# An antibody Fv against a cupredoxin surface

The site posed a problem of mixed chemistry. On this cupredoxin domain-containing protein from Micrococcaceae, nonpolar side chains lay among acidic and basic ones, so a binder had to cover the former without stranding the charges away from water or a partner. All structures and outcomes here were computed, with no assay behind them.

Target sequence: MRLSNRVLAAAAAGLLTGLAGCGSPGGGAAPQPTSSGSSSVAQDSSGSATVTISGFAYQVPASVKPGATVTVVNKDSAPHTVTAKDKGGFDVEVDAGKTATFTAPAEAGEYGIICTFHPKMSGTLVVK

Starting Fv: VH: QVQLVQSGAEVKKPGASVKVSCKAFGYTSTNYAIHWVRQAPGQGLEWVGWIFMNIPRPRYAQKFQGRVTMTRDTSISTAYMELSRLRSDDTAVYYCARTFIDEDYAIDSWGQGTMVTVSS VL: DIQMTQSPSSVSASVGDRVTIACQASQYIDDELNWYQQRPGKAPQLLIYAAKNLQSGVPSRFSGSGSGTDFTLTINSLQPEDFATYYCQQTYMIPWTFGGGTKLEIK

Predicted starting complex, target first:
């Protein structure tokens, strides 16, 4: 199900006020996890994080550290980008079947991602 | 109420360049892209390319690659399209149009159009 | 590039009639299809986005349907202001492409 930006703006405002109460840090417990953890998306030991592109979709790690080197692996046969949607400054093009890197923002936060070749491809990079 | 206002009509000779401006009024965010779409007399609509107001990386239809340059100046909410090495078949109305950078990418606002006439 | 084929290229109809306009994409585009109305001498205006969602302010006599490659715009009970040219447009990948247009004329 998809909502228009014009509608989302109104709804989001209403919902956010109801949820603000949780000062819990992260009980990180918010285990995202479901998954099968197949894990191929796991962070590596070098402190790098990986965004994988497959099927015109971003597989983004749960978070990256400020200033980290982020590797982008494009498994599709089409070119893609990892481009900051509004703030964050990153914009990397990755050819079909290739890899590229970019530097995560220095400031903690949530940063929207889009592909400038395929405008409905979107994701979120969490820096913390 | 958002309005896109374009620069006035241009008459050019073959081989020249034209630069069309598109200024946004009544909008406080820069989280949008400006499309350029042209329509030759009596013909349909043709997408030329787009540029994001926050990201200075335009994308062009391959047909225009090498002849078109899109730029923007966020301080005055203005996008520009420059088309070089004009030929008679570039004669058209050139529209700028806006889309939010969001899930639907629907074009929700159009400028009034700028007629560019290329004649010997 | 994704080719968008509209049919018919023109249609004559009377006020009160129901009209359907078809749009076919040359490849799968999910529901990423918009419809625009262009009155003579005016810029296009959005009617329908994402195949079936009515843009704010558009009368309910307009509706859209379809997914994948085959899409339809339907106008129920035509009004005098509906005589215009209609374009479909895919937003699945750049270059964004439009159908050739359907001119709706008064009979």
């Amino acid at each position: 199900m998809r909502l228009s930006n014009r509608v989302l703006a109104a709804a989001a405002a209403g919902l956010l006020t109801g949820l603000a109460g949780c000062g819990s840090p992260g009980g990180g417990a918010a285990p995202q996890p479901t998954s099968s953890g197949s894990s191929s998306v796991a962070q590596d030991s070098s402190g790098s994080a990986t965004v994988t592109i497959s099927g015109f979709a971003y597989q983004v790690p749960a978070s990256v550290k400020p200033g980290a080197t982020v590797t982008v692996v494009n498994k599709d046969s089409a070119p893609h980008t990892v481009t900051a949607k509004d703030k964050g400054g990153f914009d990397v093009e990755v050819d079909a079947g290739k890899t590229a890197t970019f530097t995560a923002p220095a400031e903690a936060g949530e940063y929207g991602i889009i592909c400038t070749f395929h405008p409905k491809m979107s994701g979120t990079l969490v820096v913390k | 109420q958002v309005q896109l206002v374009q620069s006035g009509a241009e008459v050019k000779k073959p081989g020249a360049s034209v630069k069309v401006s598109c200024k946004a009024f009544g909008y406080t965010s820069t989280n949008y892209a400006i499309h350029w779409v042209r329509q030759a007399p009596g013909q349909g609509l043709e997408w030329v390319g787009w540029i994001f107001m926050n990201i200075p990386r335009p994308r062009y239809a391959q047909k225009f690659q090498g002849r078109v340059t899109m730029t923007r100046d966020t301080s005055i909410s203005t996008a520009y399209m420059e088309l070089s090495r004009l030929r008679s078949d570039d004669t058209a109305v050139y529209y700028c149009a806006r889309t939010f950078i969001d899930e639907d990418y629907a074009i929700d606002s159009w400028g009034q159009g700028t007629m560019v006439t290329v004649s010997s | 590039d994704i080719q968008m084929t509209q049919s018919p290229s023109s249609v004559s109809a009377s006020v009160g009639d129901r009209v359907t306009i078809a749009c076919q994409a040359s490849q799968y585009i999910d529901d990423e299809l918009n419809w625009y109305q262009q009155r003579p001498g005016k810029a296009p205006q959005l009617l329908i986005y994402a195949a079936k969602n009515l843009q704010s302010g558009v009368p309910s006599r307009f509706s859209g349907s379809g997914s994948g490659t085959d899409f339809t715009l339907t106008i129920n009970s035509l009004q005098p202001e509906d005589f215009a040219t209609y374009y479909c447009q895919q937003t699945y990948m750049i270059p964004w492409t439009f159908g050739g247009g359907t001119k709706l004329e008064i009979k």

Numbering is sequential along each chain and follows no antibody scheme. In the starting model, CDR-H2 and CDR-L3 covered the target's stretch from Ile114 to Pro119. VH Arg57 and Arg59 met the acidic patch of target Asp91 and Glu93, while CDR-H3 and CDR-L1 faced target Arg2, Lys85 and Lys120. Each mutant was made from the baseline, the best design so far, and compared with it.

## The central patch and its basic edge

The first mutant combined VH phenylalanine 52 to aspartate with VL threonine 91 to glycine, tyrosine 92 to phenylalanine and methionine 93 to leucine, and predicted affinity fell. VH Phe52 had rested on target Ile114 and Thr116, and VL Met93 on target His118. The mutant could not be placed reliably. A carboxylate beside an isoleucine was a plausible cost, but the CDR-L3 edits could also have contributed.

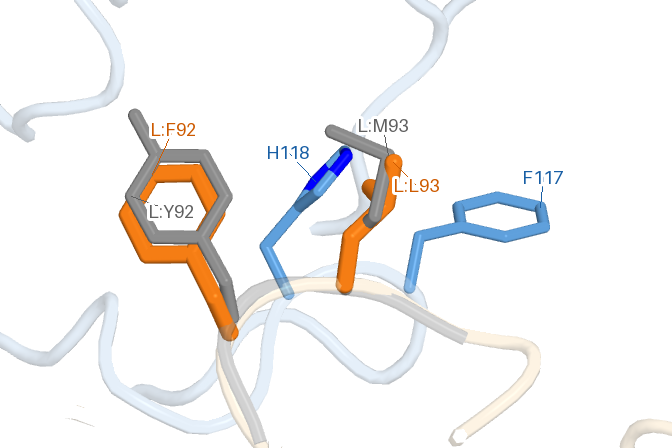
VL methionine 93 to leucine and tyrosine 92 to phenylalanine are overlaid on the earlier pose, with old side chains gray, new ones orange, and target Phe117 and His118 blue. Throughout, dashed lines are the polar contacts of just the one model drawn; the text follows the consensus of the predictions, so the two can differ.

Changing VH glutamate 103 to glycine left predicted affinity about the same. This CDR-H3 glutamate had only grazed target Arg2 and Lys120, and in a shifted pose the glycine kept no contact. The acid had apparently contributed little.

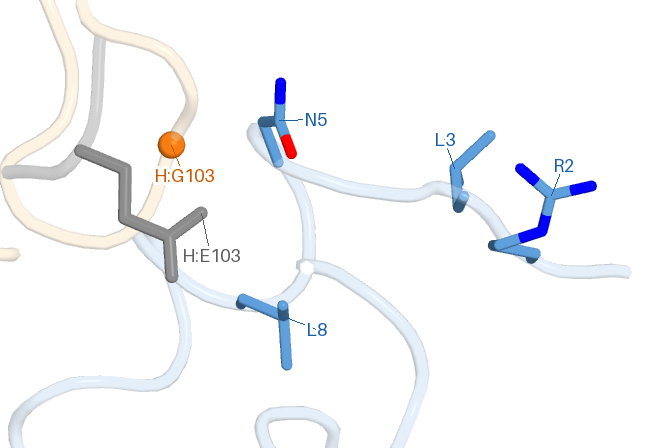
VH glutamate 103 to glycine is shown with target Arg2, Leu3, Asn5 and Leu8.

With VH phenylalanine 52 to leucine, arginine 59 to lysine, glutamate 103 to arginine and aspartate 108 to proline, the Fv was predicted to bind more weakly. VH Arg59 had formed a salt bridge with target Glu93 and a hydrogen bond to Thr116. No dependable pose showed whether lysine could substitute. Proline might also have distorted CDR-H3, although VH Asp108 had made no steady target contact.

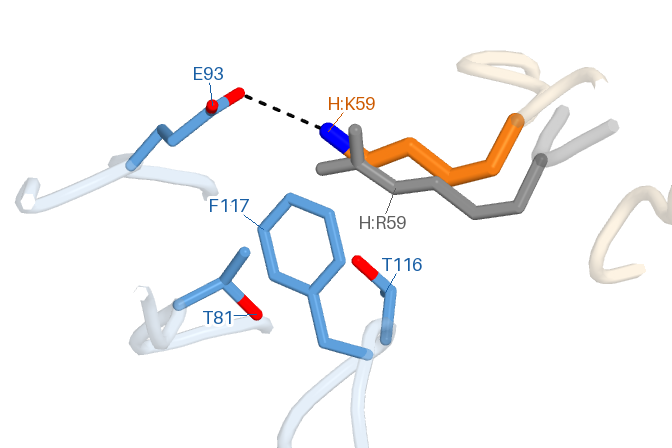
VH arginine 59 to lysine is shown with target Thr81, Glu93, Thr116 and Phe117.

VH phenylalanine 52 to histidine, isoleucine 55 to asparagine and glutamate 103 to glutamine, together with VL aspartate 31 to tyrosine, lowered predicted affinity. The CDR-H2 edits put polar groups where nonpolar ones had covered target Thr83, Ile114 and Thr116. That may have made burial costlier, though the pose was too uncertain to tell.

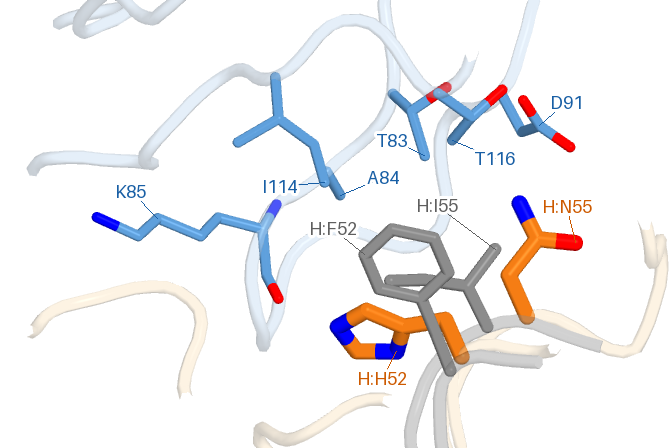
VH isoleucine 55 to asparagine and phenylalanine 52 to histidine are overlaid on the earlier pose near target Thr83, Asp91, Ile114 and Thr116.

When VH isoleucine 55 to tryptophan was paired with VL isoleucine 94 to arginine, predicted affinity fell. VH Ile55 had sat on target Thr83, and VL Ile94 had lain against target Phe117, their backbones hydrogen-bonded. No convincing pose remained, and either the added bulk or the added charge could have been responsible.

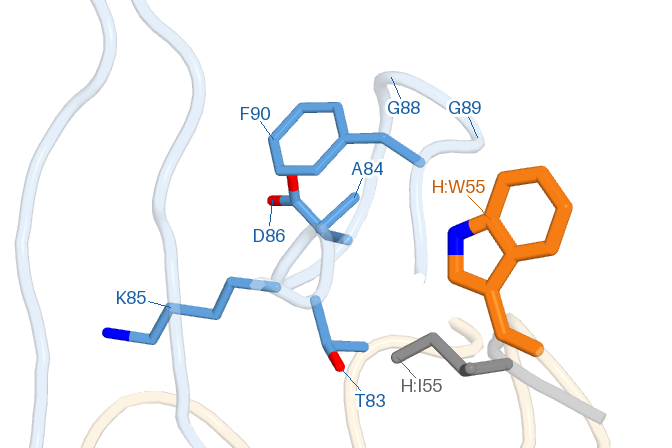
VH isoleucine 55 to tryptophan is overlaid on the earlier pose near target Thr83, Ala84, Asp86 and Gly89.

## The charged rim and CDR-L2

On its own, VL aspartate 31 to tyrosine made no appreciable difference to predicted affinity. The pose shifted and the CDR-L1 salt bridge to target Arg2 disappeared, with nothing from the tyrosine to replace it. Ion pairs often barely repay the cost of shedding water, which may have applied here.

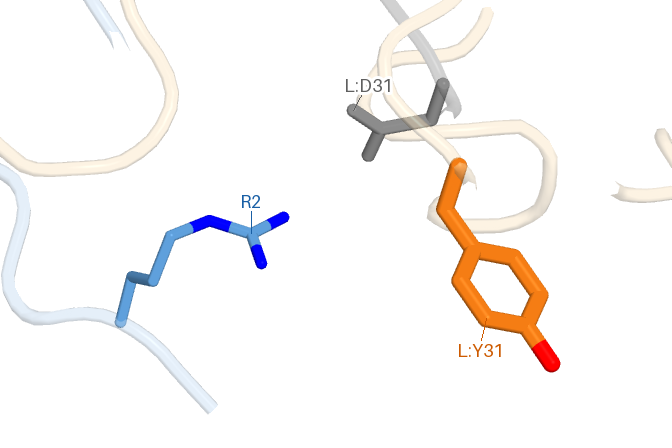
VL aspartate 31 to tyrosine is shown with target Arg2.

The mutant carrying VH isoleucine 55 to valine and arginine 59 to glutamine was predicted to bind about as tightly as the baseline. In a shifted pose, the shorter valine scarcely reached target Thr83. Glutamine lost the salt bridge to target Glu93 but kept the hydrogen bond to Thr116 and the packing against Thr116 and Phe117, suggesting that the charge was dispensable.

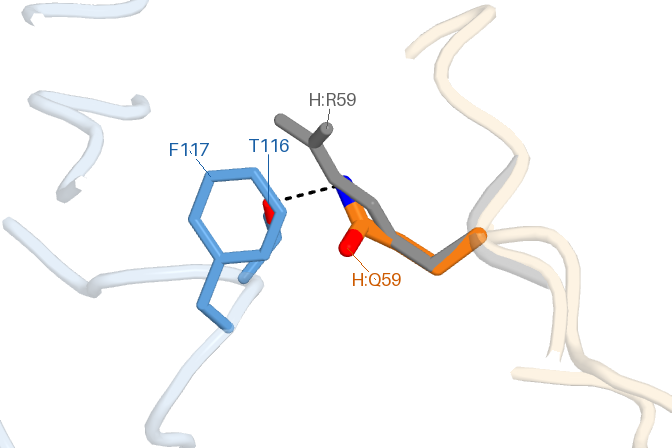
VH arginine 59 to glutamine is shown with target Thr116 and Phe117, the old binder overlaid on the new pose.

VL glutamine 55 to tryptophan also left predicted affinity level. The pose moved, but neither residue at this CDR-L2 position engaged the target, so the large ring presumably had nothing to cover.

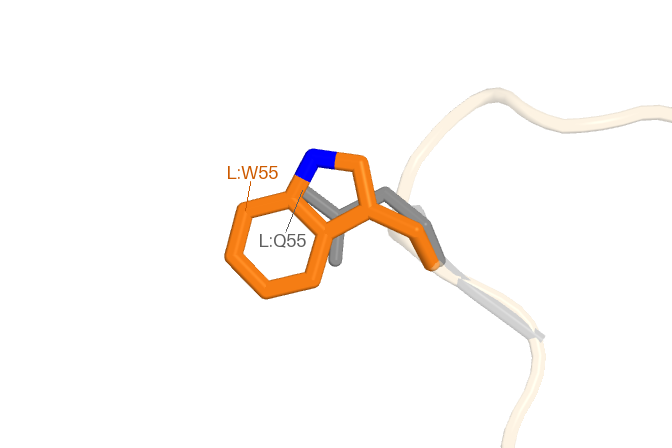
VL glutamine 55 to tryptophan is shown with the old binder overlaid on the new pose and no target residue near enough to draw.

## CDR-H2, CDR-H3 and their neighbours

VH tryptophan 50 to tyrosine, phenylalanine 52 to isoleucine, asparagine 54 to valine and arginine 57 to lysine came together, and predicted affinity fell. The original CDR-H2 residues had spanned the site, from target Pro119 across Ile114 and Thr116 to Asp86, Asp91 and Glu93. Without a trustworthy pose, the loss could not be traced to any one edit.

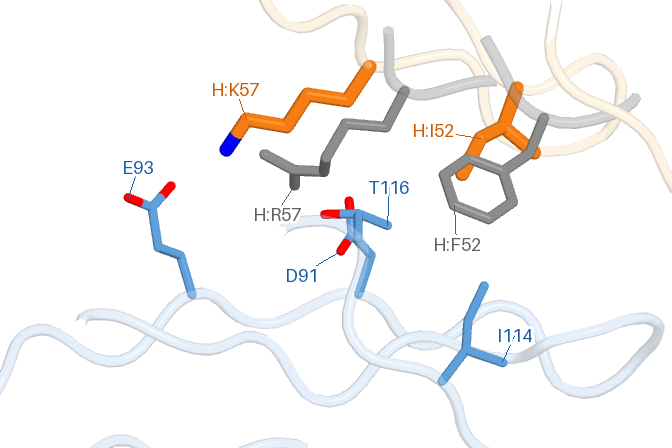
VH arginine 57 to lysine and phenylalanine 52 to isoleucine are shown with target Asp91, Glu93, Ile114 and Thr116.

After VH aspartate 102 to serine, predicted affinity held steady. Both residues merely brushed target Lys85 from CDR-H3, so removing the charge broke no salt bridge. The starting Fv remained the baseline.

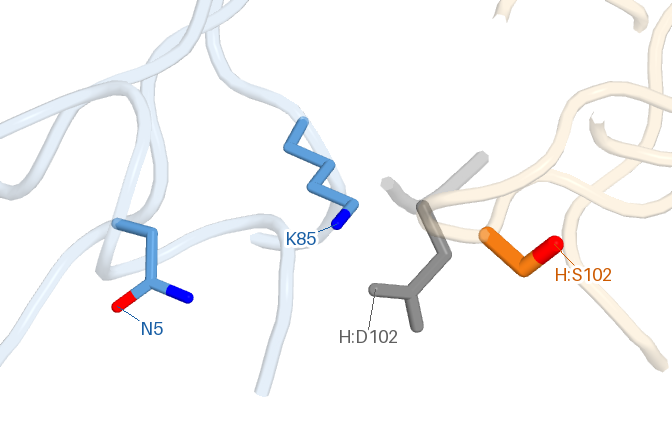
VH aspartate 102 to serine is shown with target Asn5 and Lys85.

VH phenylalanine 52 to leucine, made alone, raised predicted affinity and became the baseline. Leucine touched target Thr83, Ile114 and Thr116 only lightly, but VH Asn54 gained a hydrogen bond to the backbone of target Asp86, and VH Ile55 reached target Gly89. A smaller, still nonpolar side chain probably let the neighbouring loop residues settle. The earlier loss in a mutant containing this leucine thus seemed to depend on its companion edits.

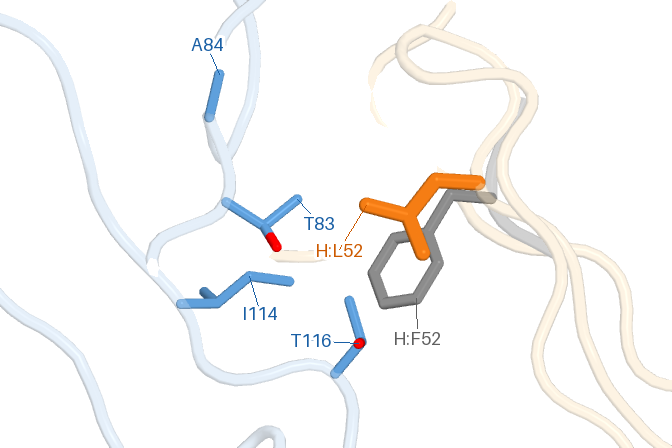
VH phenylalanine 52 to leucine is shown with target Thr83, Ala84, Ile114 and Thr116.

The next mutant added VH isoleucine 101 to tryptophan and glutamate 103 to glycine, plus VL tyrosine 49 to tryptophan and tryptophan 96 to methionine. It was predicted to bind more tightly, and all four edits were carried forward. In a shifted pose, VH Trp101 kept the packing on target Lys85 and Ile114 and added a hydrogen bond to the Lys85 backbone. VH Gly103 gave up contacts that the glutamate had by then made with target Arg2. VL Met96 still lay on target Pro119, and the framework residue VL Trp49 grazed target Asn5. The new hydrogen bond may have helped, but no edit was isolated as the cause.

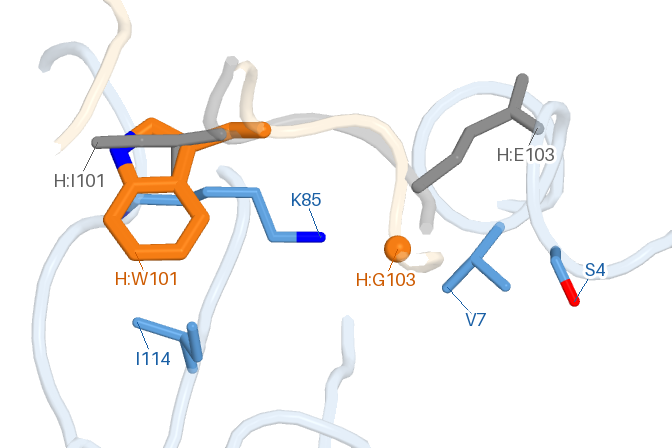
VH isoleucine 101 to tryptophan and glutamate 103 to glycine are shown with target Ser4, Val7, Lys85 and Ile114, the old binder overlaid on the new pose.

With VH asparagine 54 to glycine and tryptophan 101 to leucine, predicted affinity rose again, giving a new baseline. Glycine surrendered the hydrogen bond to target Asp86. Leucine no longer covered target Ile114, but stayed against Lys85 and hydrogen-bonded to it through its own backbone. These thinner contacts did not explain the gain, although glycine's flexibility may have eased the accompanying shift in pose.

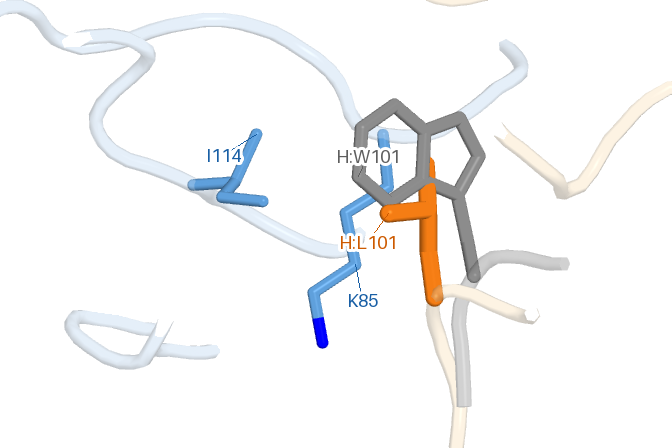
VH tryptophan 101 to leucine is shown with target Lys85 and Ile114.

## VL against the target's histidine loop

VL methionine 93 to tyrosine with methionine 96 to valine made predicted affinity fall sharply. The tyrosine still lay against target His118, but the short, branched valine lost target Pro119. As the pose shifted, VH Trp50 also lost its packing and hydrogen bond with target Thr116. A new salt bridge from VH Arg57 to target Glu93 and packing of VL Ile94 on Pro119 did not compensate. Insufficient reach at VL position 96 was a likely cause, though the tyrosine's bulk could not be excluded.

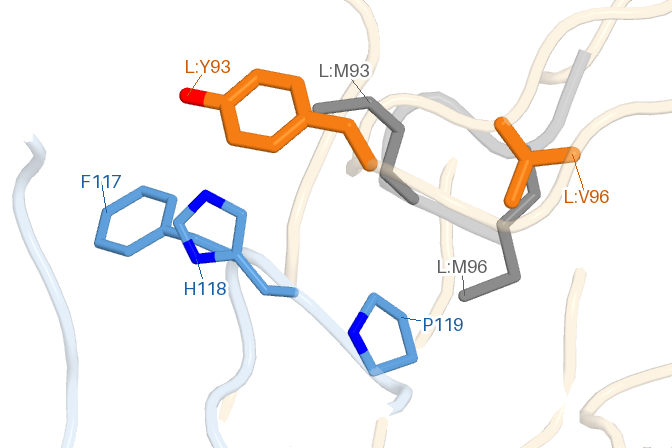
VL methionine 93 to tyrosine and methionine 96 to valine are shown with target Phe117, His118 and Pro119.

A mutant with VL glutamate 32 to aspartate and methionine 93 to glutamate was predicted to bind more tightly and became the baseline. VL Glu32 had simply leaned on target Lys120, whereas in the shifted pose aspartate also formed salt bridges with Lys120 and Arg2. Since both residues are acidic, the difference was probably one of geometry. VL Glu93 preserved the packing on target His118 and added a hydrogen bond to it. Either edit, or both, could have supplied the gain.

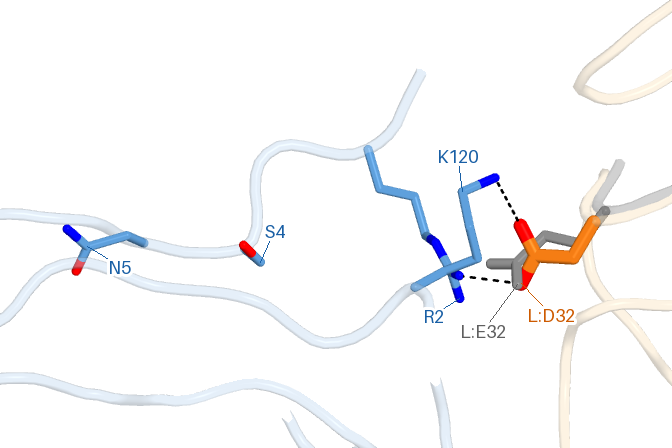
VL glutamate 32 to aspartate is shown with target Arg2, Ser4, Asn5 and Lys120.

## The acidic strand and the lysine flank

VH arginine 57 to valine left predicted affinity essentially unchanged and was not kept. Valine lost the salt bridge to target Asp91 but packed against Asp91 and Thr83, while VH Arg59 took up the ion pair, perhaps cushioning the loss. Nearby, VH Ile55 exchanged target Thr83 and Asp91 for Phe90, and VH Asn31 left target Asp86.

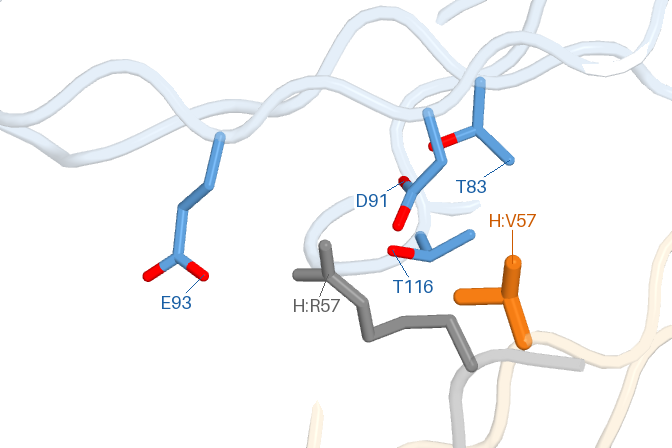
VH arginine 57 to valine is shown with target Thr83, Asp91, Glu93 and Thr116.

VH aspartate 104 to asparagine and tyrosine 105 to histidine, combined with VL aspartate 30 to serine and isoleucine 94 to methionine, gave a mutant predicted to bind far more weakly. VH Tyr105 had hydrogen-bonded to target Lys85 and Ser122 while lying against Lys85 and Lys120. Histidine retained only the Lys120 contact and bonded instead to the Pro119 backbone. VH Trp50 and Leu52 also came away from target Thr116. VL Met94 still held target Phe117 and added Pro119, and the two former aspartate positions remained marginal. Losing the tyrosine's reach was therefore the likeliest explanation, though it was not tested alone.

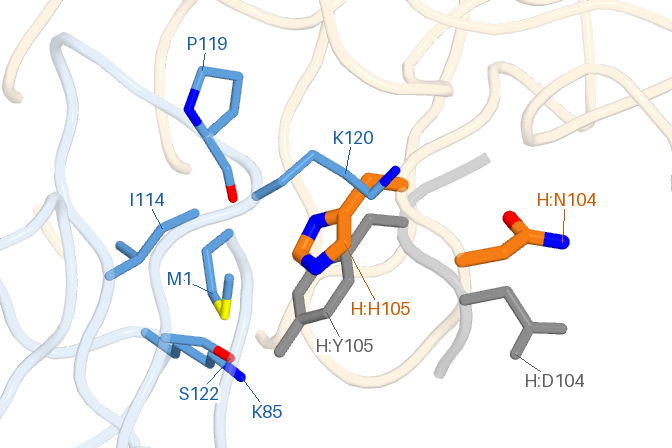
VH tyrosine 105 to histidine and aspartate 104 to asparagine are shown with target Lys85, Pro119, Lys120 and Ser122.

## The whole interface

The best design was the baseline established by VL Asp32 and Glu93. It also carried VH Leu52, Gly54, Leu101 and Gly103, with VL Trp49 and Met96. It was predicted to bind far more tightly than the starting Fv, through a confidently modelled interface.

Final Fv: VH: QVQLVQSGAEVKKPGASVKVSCKAFGYTSTNYAIHWVRQAPGQGLEWVGWILMGIPRPRYAQKFQGRVTMTRDTSISTAYMELSRLRSDDTAVYYCARTFLDGDYAIDSWGQGTMVTVSS VL: DIQMTQSPSSVSASVGDRVTIACQASQYIDDDLNWYQQRPGKAPQLLIWAAKNLQSGVPSRFSGSGSGTDFTLTINSLQPEDFATYYCQQTYEIPMTFGGGTKLEIK

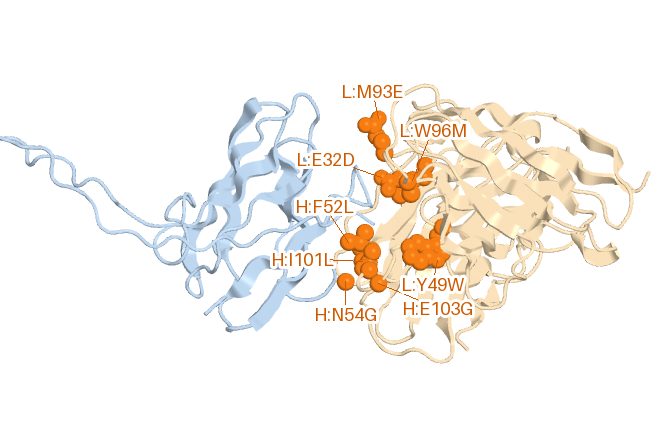
The final complex is shown with the target pale blue, the binder pale orange, and side chains that differ from the start as orange spheres.

The predictions favored a nonpolar centre over target Thr116 to Pro119. VH Trp50 spanned Thr116 and Pro119, a modest aliphatic side chain at VH position 52 met Thr116, VL Ile94 held Phe117 by both backbone and packing, and VL position 96 was long enough to reach Pro119. Alongside, VH Ile55 covered target Thr83, Ala84 and Gly89, and VH Leu101 lay on target Lys85.

Around that centre they favored well-placed polar groups: a tyrosine at VH position 105 for target Lys85 and Ser122, a short acid at VL position 32 for Arg2 and Lys120, and a glutamate at VL position 93 for His118. VH Arg57 and Arg59 complemented the acidic strand, although either charge could be given up with little predicted cost while the other remained.

The predictions disfavored combinations that put polar residues at VH position 52, shortened VH Tyr105 or VL Met96, or joined a bulky ring at VH position 55 with a positive charge at VL position 94. Each of those cautions came from mutants with several edits, so it applied more firmly to the combination than to any single residue.